Tuning a nanobody against a heavy-metal-associated domain

The target is a heavy-metal-associated domain-containing protein from Lactobacillales, and the sequence here may be just one domain of it.

Target sequence: MKQVISIENMSCQNCAKHVTEQLKALPGVSQVEVSLEDNVAQVETNQEHSLQDYQAALEDTIYKAIAVN

The binder is a nanobody, numbered sequentially along its chain rather than by an antibody scheme.

Starting design: EVQLAESGGGLVEPGGSLRLSCAASGRIFYISYMGWGRQAPGKQRELVATISSSGRALYVDSVKGRFTISRDNAKNTVYLQMNSLKPEDTAVYYCNALAYDEDDDPEDSWGQGTQVTVSS

Modelled complex:
């Protein structure tokens, strides 16, 4: 299944790398694709995650998950 | 570079318990999450449990209520308490950590693995 997460503070080239690696912490995630233009991460997962799970995955960073669409 | 050393694997009967440990060492600026993955024969390695630096744990659905992840930040060590083990839990279990160096570059590191076999 695919979840799309709106993420604030992604403004640099390394932002996509940081967000990608942090979101791989979520069990069941197989693919993460980040769009800096759209301020989203697309997550392929076999286990649905809540906004709070995404916030926890990014808690050590400046990036903030604000919505799961 | 981060080095991860697992211990605690073995052979156990269904319904039994094992406790896995993993210590991180090497050049560490900071560690974000730590976790455990497993790879069963013929399958891809998958994360089973992760724990954030503040202690928030996430699990794959198949192990919820049976496995408990914990971590000791002072020792850079993560643990996996595995209870009510089933034959389908048979796999090589790998320690996992996401570490950042002083240049803020993330490195996703995995250990060498420890065999867990659940068999009657």
């Amino acid at each position: 299944m695919k979840q799309v997460i709106s993420i604030e503070n992604m403004s640099c080239q390394n932002c996509a790398k940081h967000v990608t690696e942090q979101l791989k912490a979520l069990p069941g995630v197989s693919q993460v694709e980040v769009s800096l233009e759209d301020n989203v991460a697309q997550v392929e997962t076999n286990q649905e995650h809540s906004l709070q799970d995404y916030q926890a995955a990014l808690e050590d960073t400046i990036y903030k998950a604000i919505a799961v669409n | 570079e981060v080095q991860l050393a697992e211990s605690g694997g073995g052979l156990v009967e269904p319904g039994g318990s094992l406790r896995l440990s993993c210590a991180a060492s090497g050049r560490i600026f900071y560690i974000s999450y730590m976790g455990w993955g497993r790879q069963a024969p013929g399958k891809q390695r998958e994360l089973v449990a992760t724990i954030s630096s503040s202690g928030r744990a996430l699990y794959v659905d198949s192990v919820k209520g049976r496995f408990t992840i914990s971590r000791d930040n002072a020792k850079n060590t993560v643990y996996l308490q595995m209870n009510s083990l089933k034959p389908e839990d048979t796999a090589v279990y790998y320690c996992n950590a996401l570490a950042y160096d002083e240049d803020d570059d993330p490195e996703d590191s995995w250990g060498q693995g420890t065999q867990v076999t659940v068999s009657s």

The site on the target includes a helical stretch from Lys17 to Ala25, the loop residues Leu26, Pro27 and Gln47, and another helical stretch from Gln52 to Ala57, followed by the acidic pair Glu59 and Asp60. Every structure and every effect reported here comes from computer prediction, not measurement.

The first round tries Tyr33Ile in CDR1, and the model expects binding to rise. The tyrosine packs against the target's Ala25, while isoleucine touches Ala57 as well. A compact, branched hydrocarbon plausibly suits these small nonpolar residues better than a long ring. Nearby contacts shift too: the binder's Ser53 gains hydrogen bonds to Glu59, its Thr50 trades Ala25 for Pro27, and its Asp61 loses a backbone hydrogen bond to Gln47. This variant becomes the current lead.

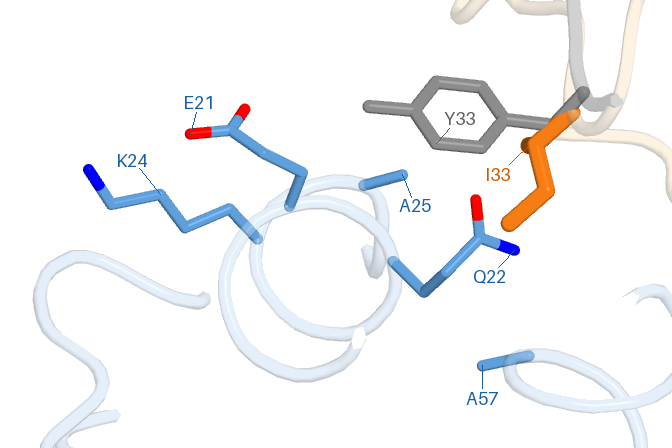
Tyr33Ile near the target's Ala25 and Ala57, with the old side chain in gray, the new one in orange and target residues in blue. Throughout, dashed lines are the polar contacts of just the one model drawn; the discussion ignores those that don't recur across predictions.

When Leu58Phe is introduced in CDR2, the predicted complex is tighter. Leucine rests on the target's Pro27 and Asp53, and phenylalanine extends that contact to Leu26 and Ala56, so the broader ring probably covers this largely nonpolar patch more fully. Elsewhere, the binder's Tyr30 picks up Asp60, and its Thr50 leaves Pro27 to regain a hydrogen bond with the Ala25 backbone. The current lead now carries Tyr33Ile/Leu58Phe.

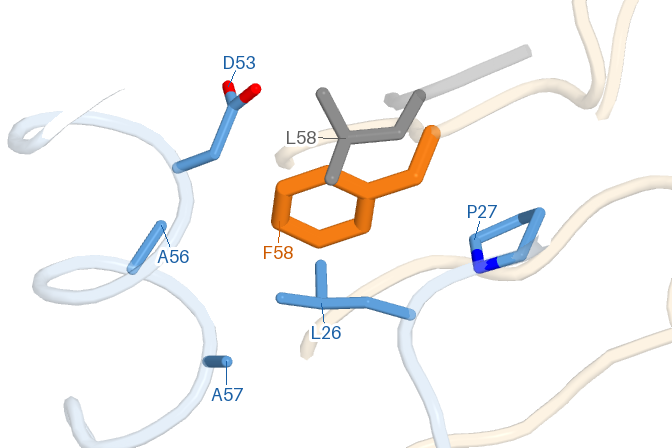
Leu58Phe beside the target's Leu26, Pro27, Asp53 and Ala56.

After Ser54Arg, also in CDR2, predicted binding is sharply reduced. Serine hydrogen-bonds to the target's Glu59 through both backbone and side chain. Arginine might seem a natural partner for a glutamate, but the model finds no convincing placement for this variant, so there are no new contacts to explain the drop. The serine stays.

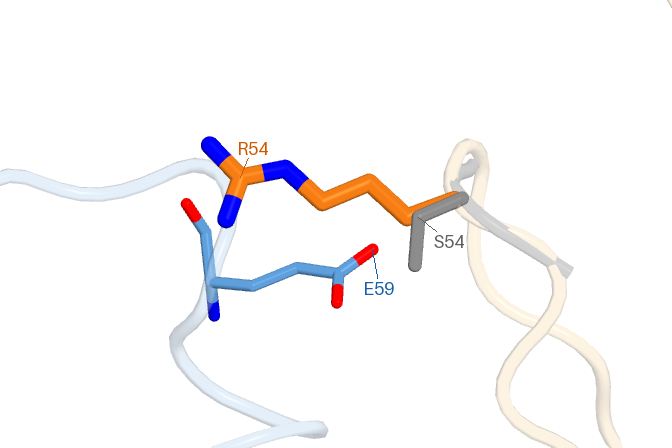
Ser54Arg laid onto the earlier design's pose, next to the target's Glu59.

Phe58Tyr makes modelled binding much weaker, and the docking becomes unreliable. The only addition is a hydroxyl on the ring that lies against the target's Leu26, Pro27, Asp53 and Ala56. That patch may have no room or no partner for a polar tip. Phenylalanine is kept.

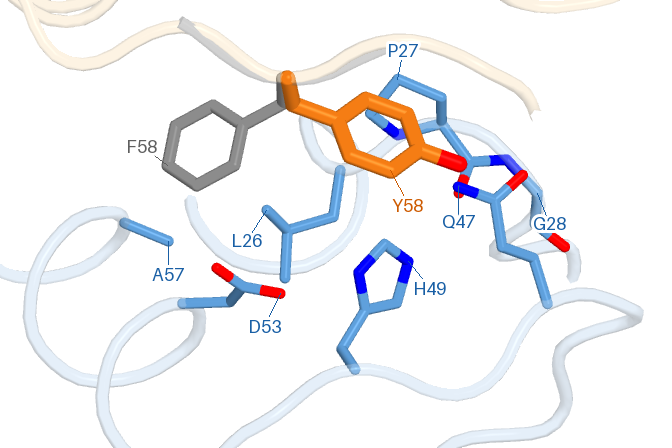
Phe58Tyr overlaid on the earlier pose, among target residues including Leu26, Pro27, Gln47 and Asp53.

Arg56Asn, in CDR2, is predicted to be highly detrimental relative to the current lead. In that design the arginine forms a salt bridge with the target's Asp53 and lies against Ala56. Asparagine is short and neutral, so it cannot supply the salt bridge, a likely reason why no trustworthy complex emerges. The mutation is dropped.

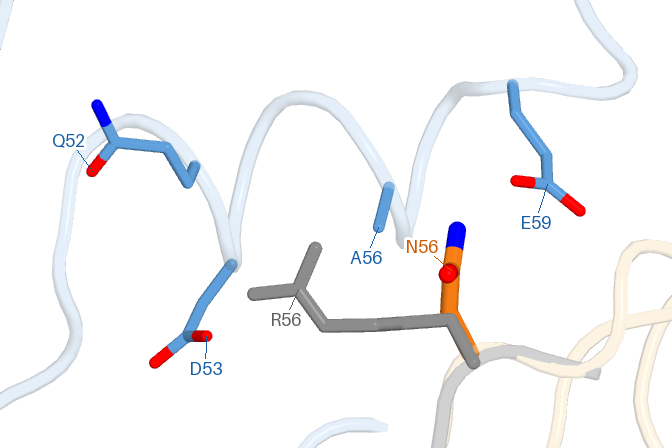
Arg56Asn set on the earlier pose, near the target's Gln52, Asp53, Ala56 and Glu59.

In the Leu98Tyr variant, the binder's computed hold on the target is far weaker. This CDR3 leucine packs against the target's Glu21 and Gln22, whose side chains have greasy stems beneath their polar ends. A rigid ring may be too bulky here, though the modelled complex is too uncertain to show it. Leucine remains.

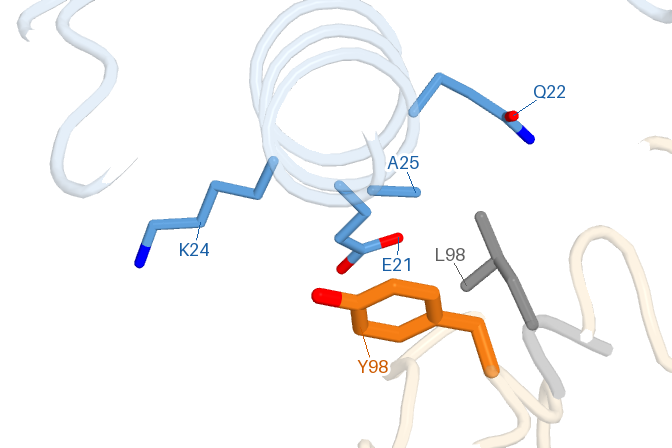
Leu98Tyr facing the target's Glu21, Gln22, Lys24 and Ala25.

For Arg56Lys, the model expects binding to fall steeply. Lysine keeps the positive charge and still touches the target's Ala56, but the salt bridge to Asp53 disappears. Together with the asparagine result, this suggests that the position depends on arginine's reach and its broad, hydrogen-bonding head, and that charge alone is not enough. The current lead keeps its arginine.

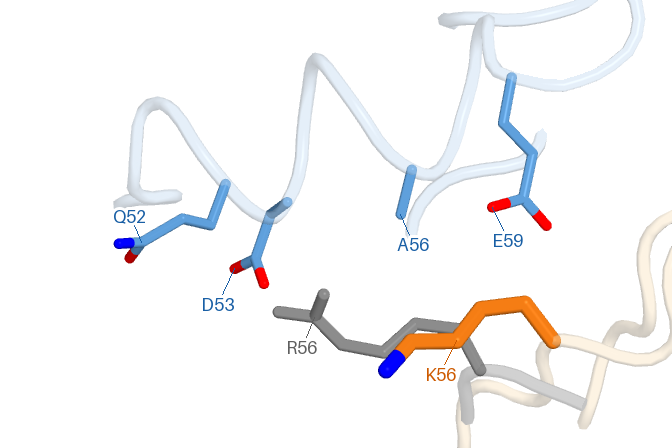
Arg56Lys with the target's Gln52, Asp53, Ala56 and Glu59.

With Ser53Asp in CDR2, the predicted complex is much weaker and has no dependable arrangement. The serine hydrogen-bonds to the target's Glu59 and Asp60. Aspartate swaps a hydroxyl donor for a negative charge right beside that acidic pair, so repulsion is the likely cause. It is not carried forward.

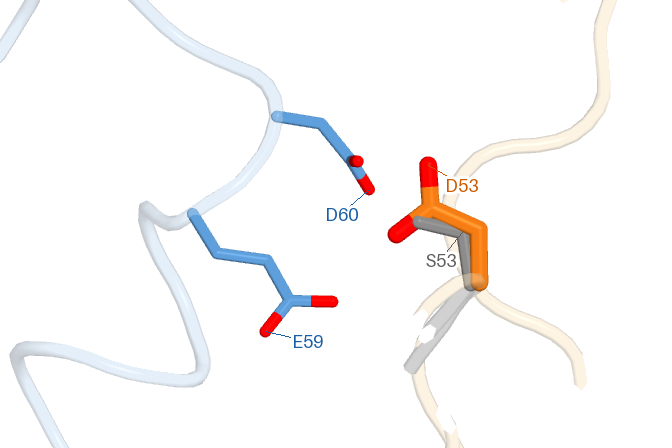
Ser53Asp superimposed on the earlier pose, beside the target's Glu59 and Asp60.

Binding after Ser32Tyr, in CDR1, is computed to be greatly reduced. The small serine hydrogen-bonds to both Gln22 and Asp60 of the target, linking the two sides of the site. Tyrosine also has a hydroxyl, but holds it much farther out on a ring that probably does not fit. The model cannot settle on a complex, and serine is retained.

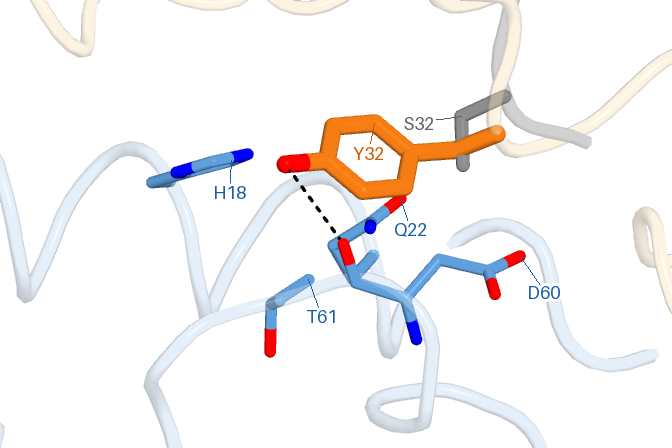
Ser32Tyr near the target's His18, Gln22, Asp60 and Thr61.

Tyr59Ile, at the end of CDR2, makes predicted binding far weaker, again with an uncertain placement. The tyrosine's contact is a hydrogen bond from its backbone to the target's Gln47, which isoleucine could in principle make too, so the contacts do not explain the loss. Perhaps the ring helps support the nanobody's own structure. The current lead is unchanged.

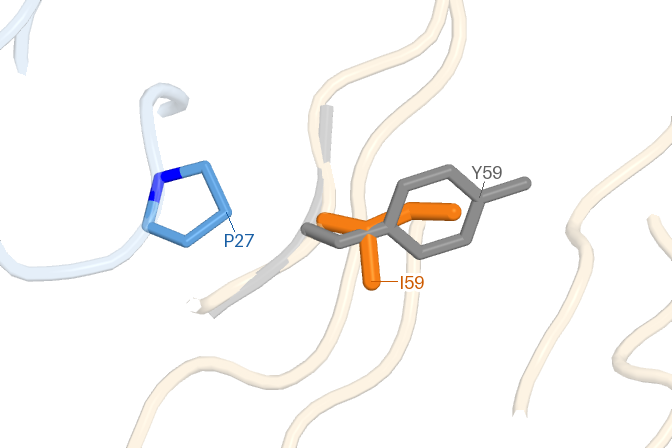
Tyr59Ile placed on the earlier pose, with the target's Pro27.

Tyr30Leu, in CDR1, is expected to be roughly neutral for binding. Tyrosine packs against the target's Asp60 and hydrogen-bonds to it, while leucine makes no lasting contact with the target. The interaction therefore looks dispensable, possibly because the binder's Ser32 and Ser53 already engage that aspartate. With nothing gained, tyrosine stays.

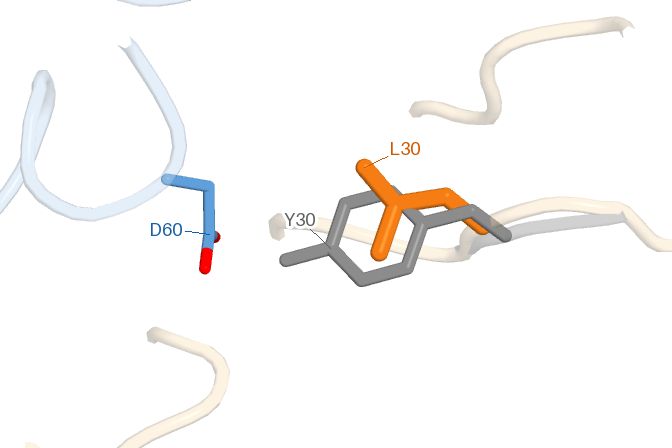
Tyr30Leu and the target's Asp60.

In the Phe58Lys variant, the modelled hold on the target is much weaker, and no credible docking is found. Lysine could conceivably pair with the target's Asp53, but it gives up the flat ring that covers Leu26, Pro27 and Ala56. As with tyrosine, a polar end seems unwelcome on this patch. The mutation is set aside.

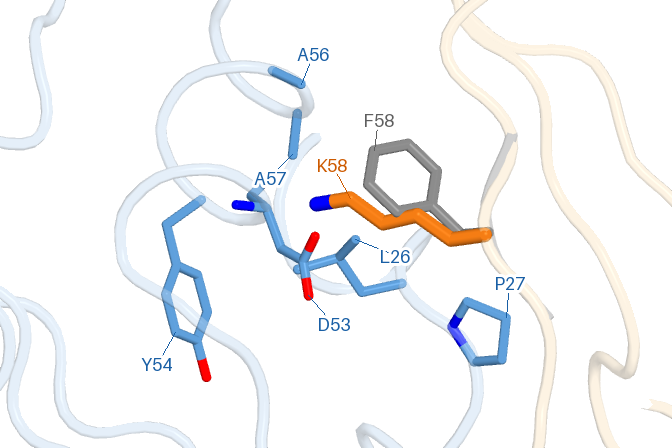
Phe58Lys laid over the earlier pose, near the target's Leu26, Pro27, Asp53 and Ala56.

For Ile33Arg, the model expects a large fall in binding and cannot position the binder reliably. In the current lead, isoleucine sits against the target's Ala25, which offers nothing to balance a charge. Of the side chains tried here, the compact nonpolar one fares best, suggesting a small hydrophobic space. Isoleucine is kept.

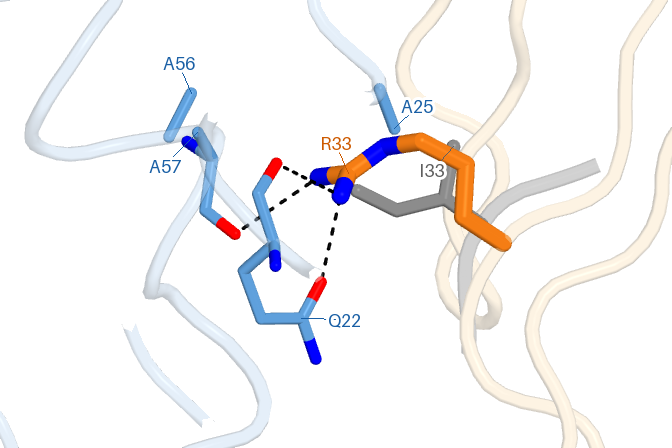
Ile33Arg among the target's Gln22, Ala25, Ala56 and Ala57.

When Ser52Thr is introduced in CDR2, the computed complex is tighter. Both residues hydrogen-bond to the target's Glu59 and pack against it, so the contacts alone do not account for the gain. Threonine's extra methyl may fill a little space or steady the loop while preserving the hydroxyl. The current lead becomes Tyr33Ile/Ser52Thr/Leu58Phe.

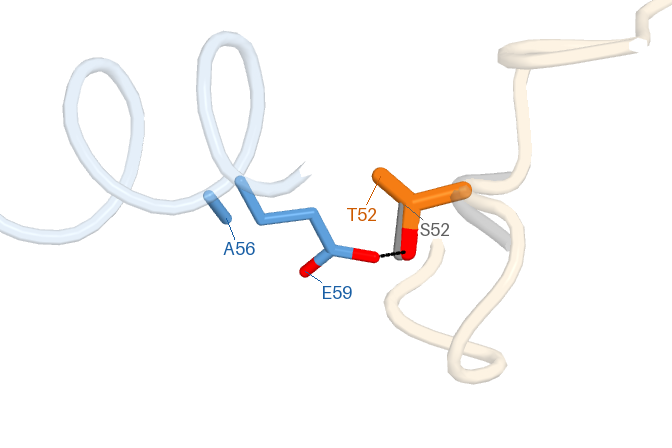
Ser52Thr beside the target's Ala56 and Glu59.

After Ser54Arg, now tried alongside Thr52, predicted binding is about unchanged. In place of serine's hydrogen bonds, arginine packs on the target's Glu59 and hydrogen-bonds to its backbone, without forming a salt bridge. The same mutation was heavily penalized with Ser52 present, so tolerance here appears to depend on the neighboring residue, though the contacts do not show why. Ser54 remains in the current lead.

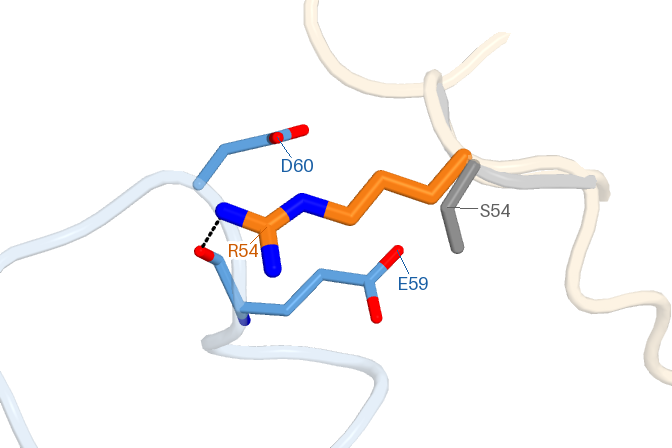
Ser54Arg with the target's Glu59 and Asp60.

Thr50Tyr, at the start of CDR2, makes modelled binding much weaker and leaves the complex poorly defined. Threonine hydrogen-bonds to the backbone of the target's Ala25, a short-range contact that a large ring would probably disrupt by crowding. The threonine stays.

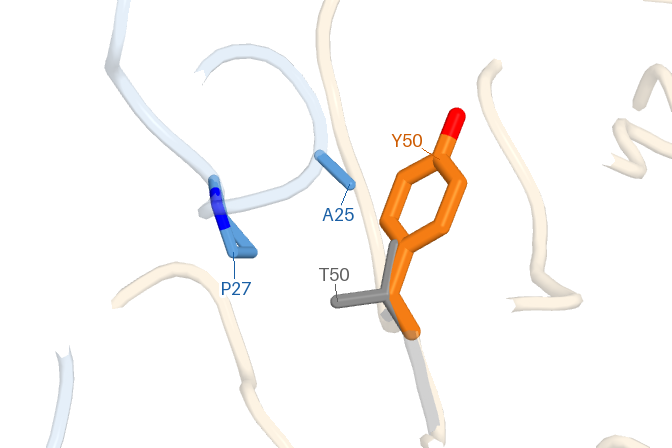
Thr50Tyr mapped onto the earlier pose, near the target's Ala25 and Pro27.

The best design overall is Tyr33Ile/Ser52Thr/Leu58Phe. It is predicted to bind far better than the starting nanobody, and the model is confident in its interface.

Final design: EVQLAESGGGLVEPGGSLRLSCAASGRIFYISIMGWGRQAPGKQRELVATITSSGRAFYVDSVKGRFTISRDNAKNTVYLQMNSLKPEDTAVYYCNALAYDEDDDPEDSWGQGTQVTVSS

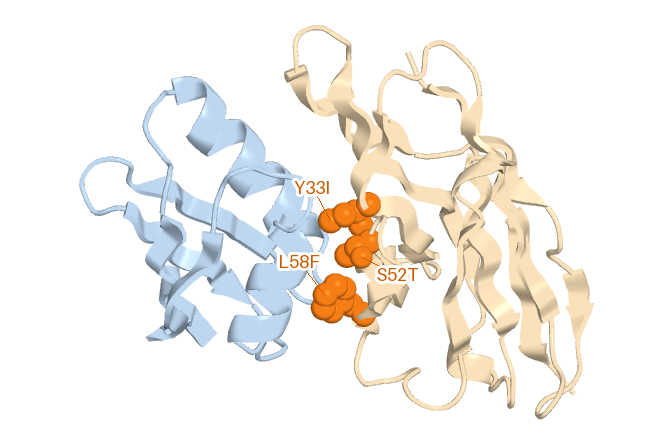
The whole final complex, with the target in pale blue, the binder in pale orange and the side chains that differ from the start as orange spheres.

Against this target, the predictions favor well-fitted nonpolar side chains over the hydrophobic patch: isoleucine at binder position 33 against Ala25, and phenylalanine at 58 across Leu26, Pro27 and Ala56. Around them they favor small hydroxyl residues, with the binder's Ser32, Thr52, Ser53 and Ser54 serving Gln22, Glu59 and Asp60, and its Thr50 meeting the Ala25 backbone. Arginine is preferred at 56 to reach the target's Asp53, as are leucine at 98 against Glu21 and Gln22, and tyrosine at 59.

The predictions argue against polar or charged ends at binder positions 33 and 58, bulky rings at 32, 50 and 98, shorter substitutes for Arg56, and a negative charge at 53 next to the target's acidic pair. Position 30 can give up its contact at little predicted cost, while arginine at 54 is at best neutral, and only with Thr52 in place.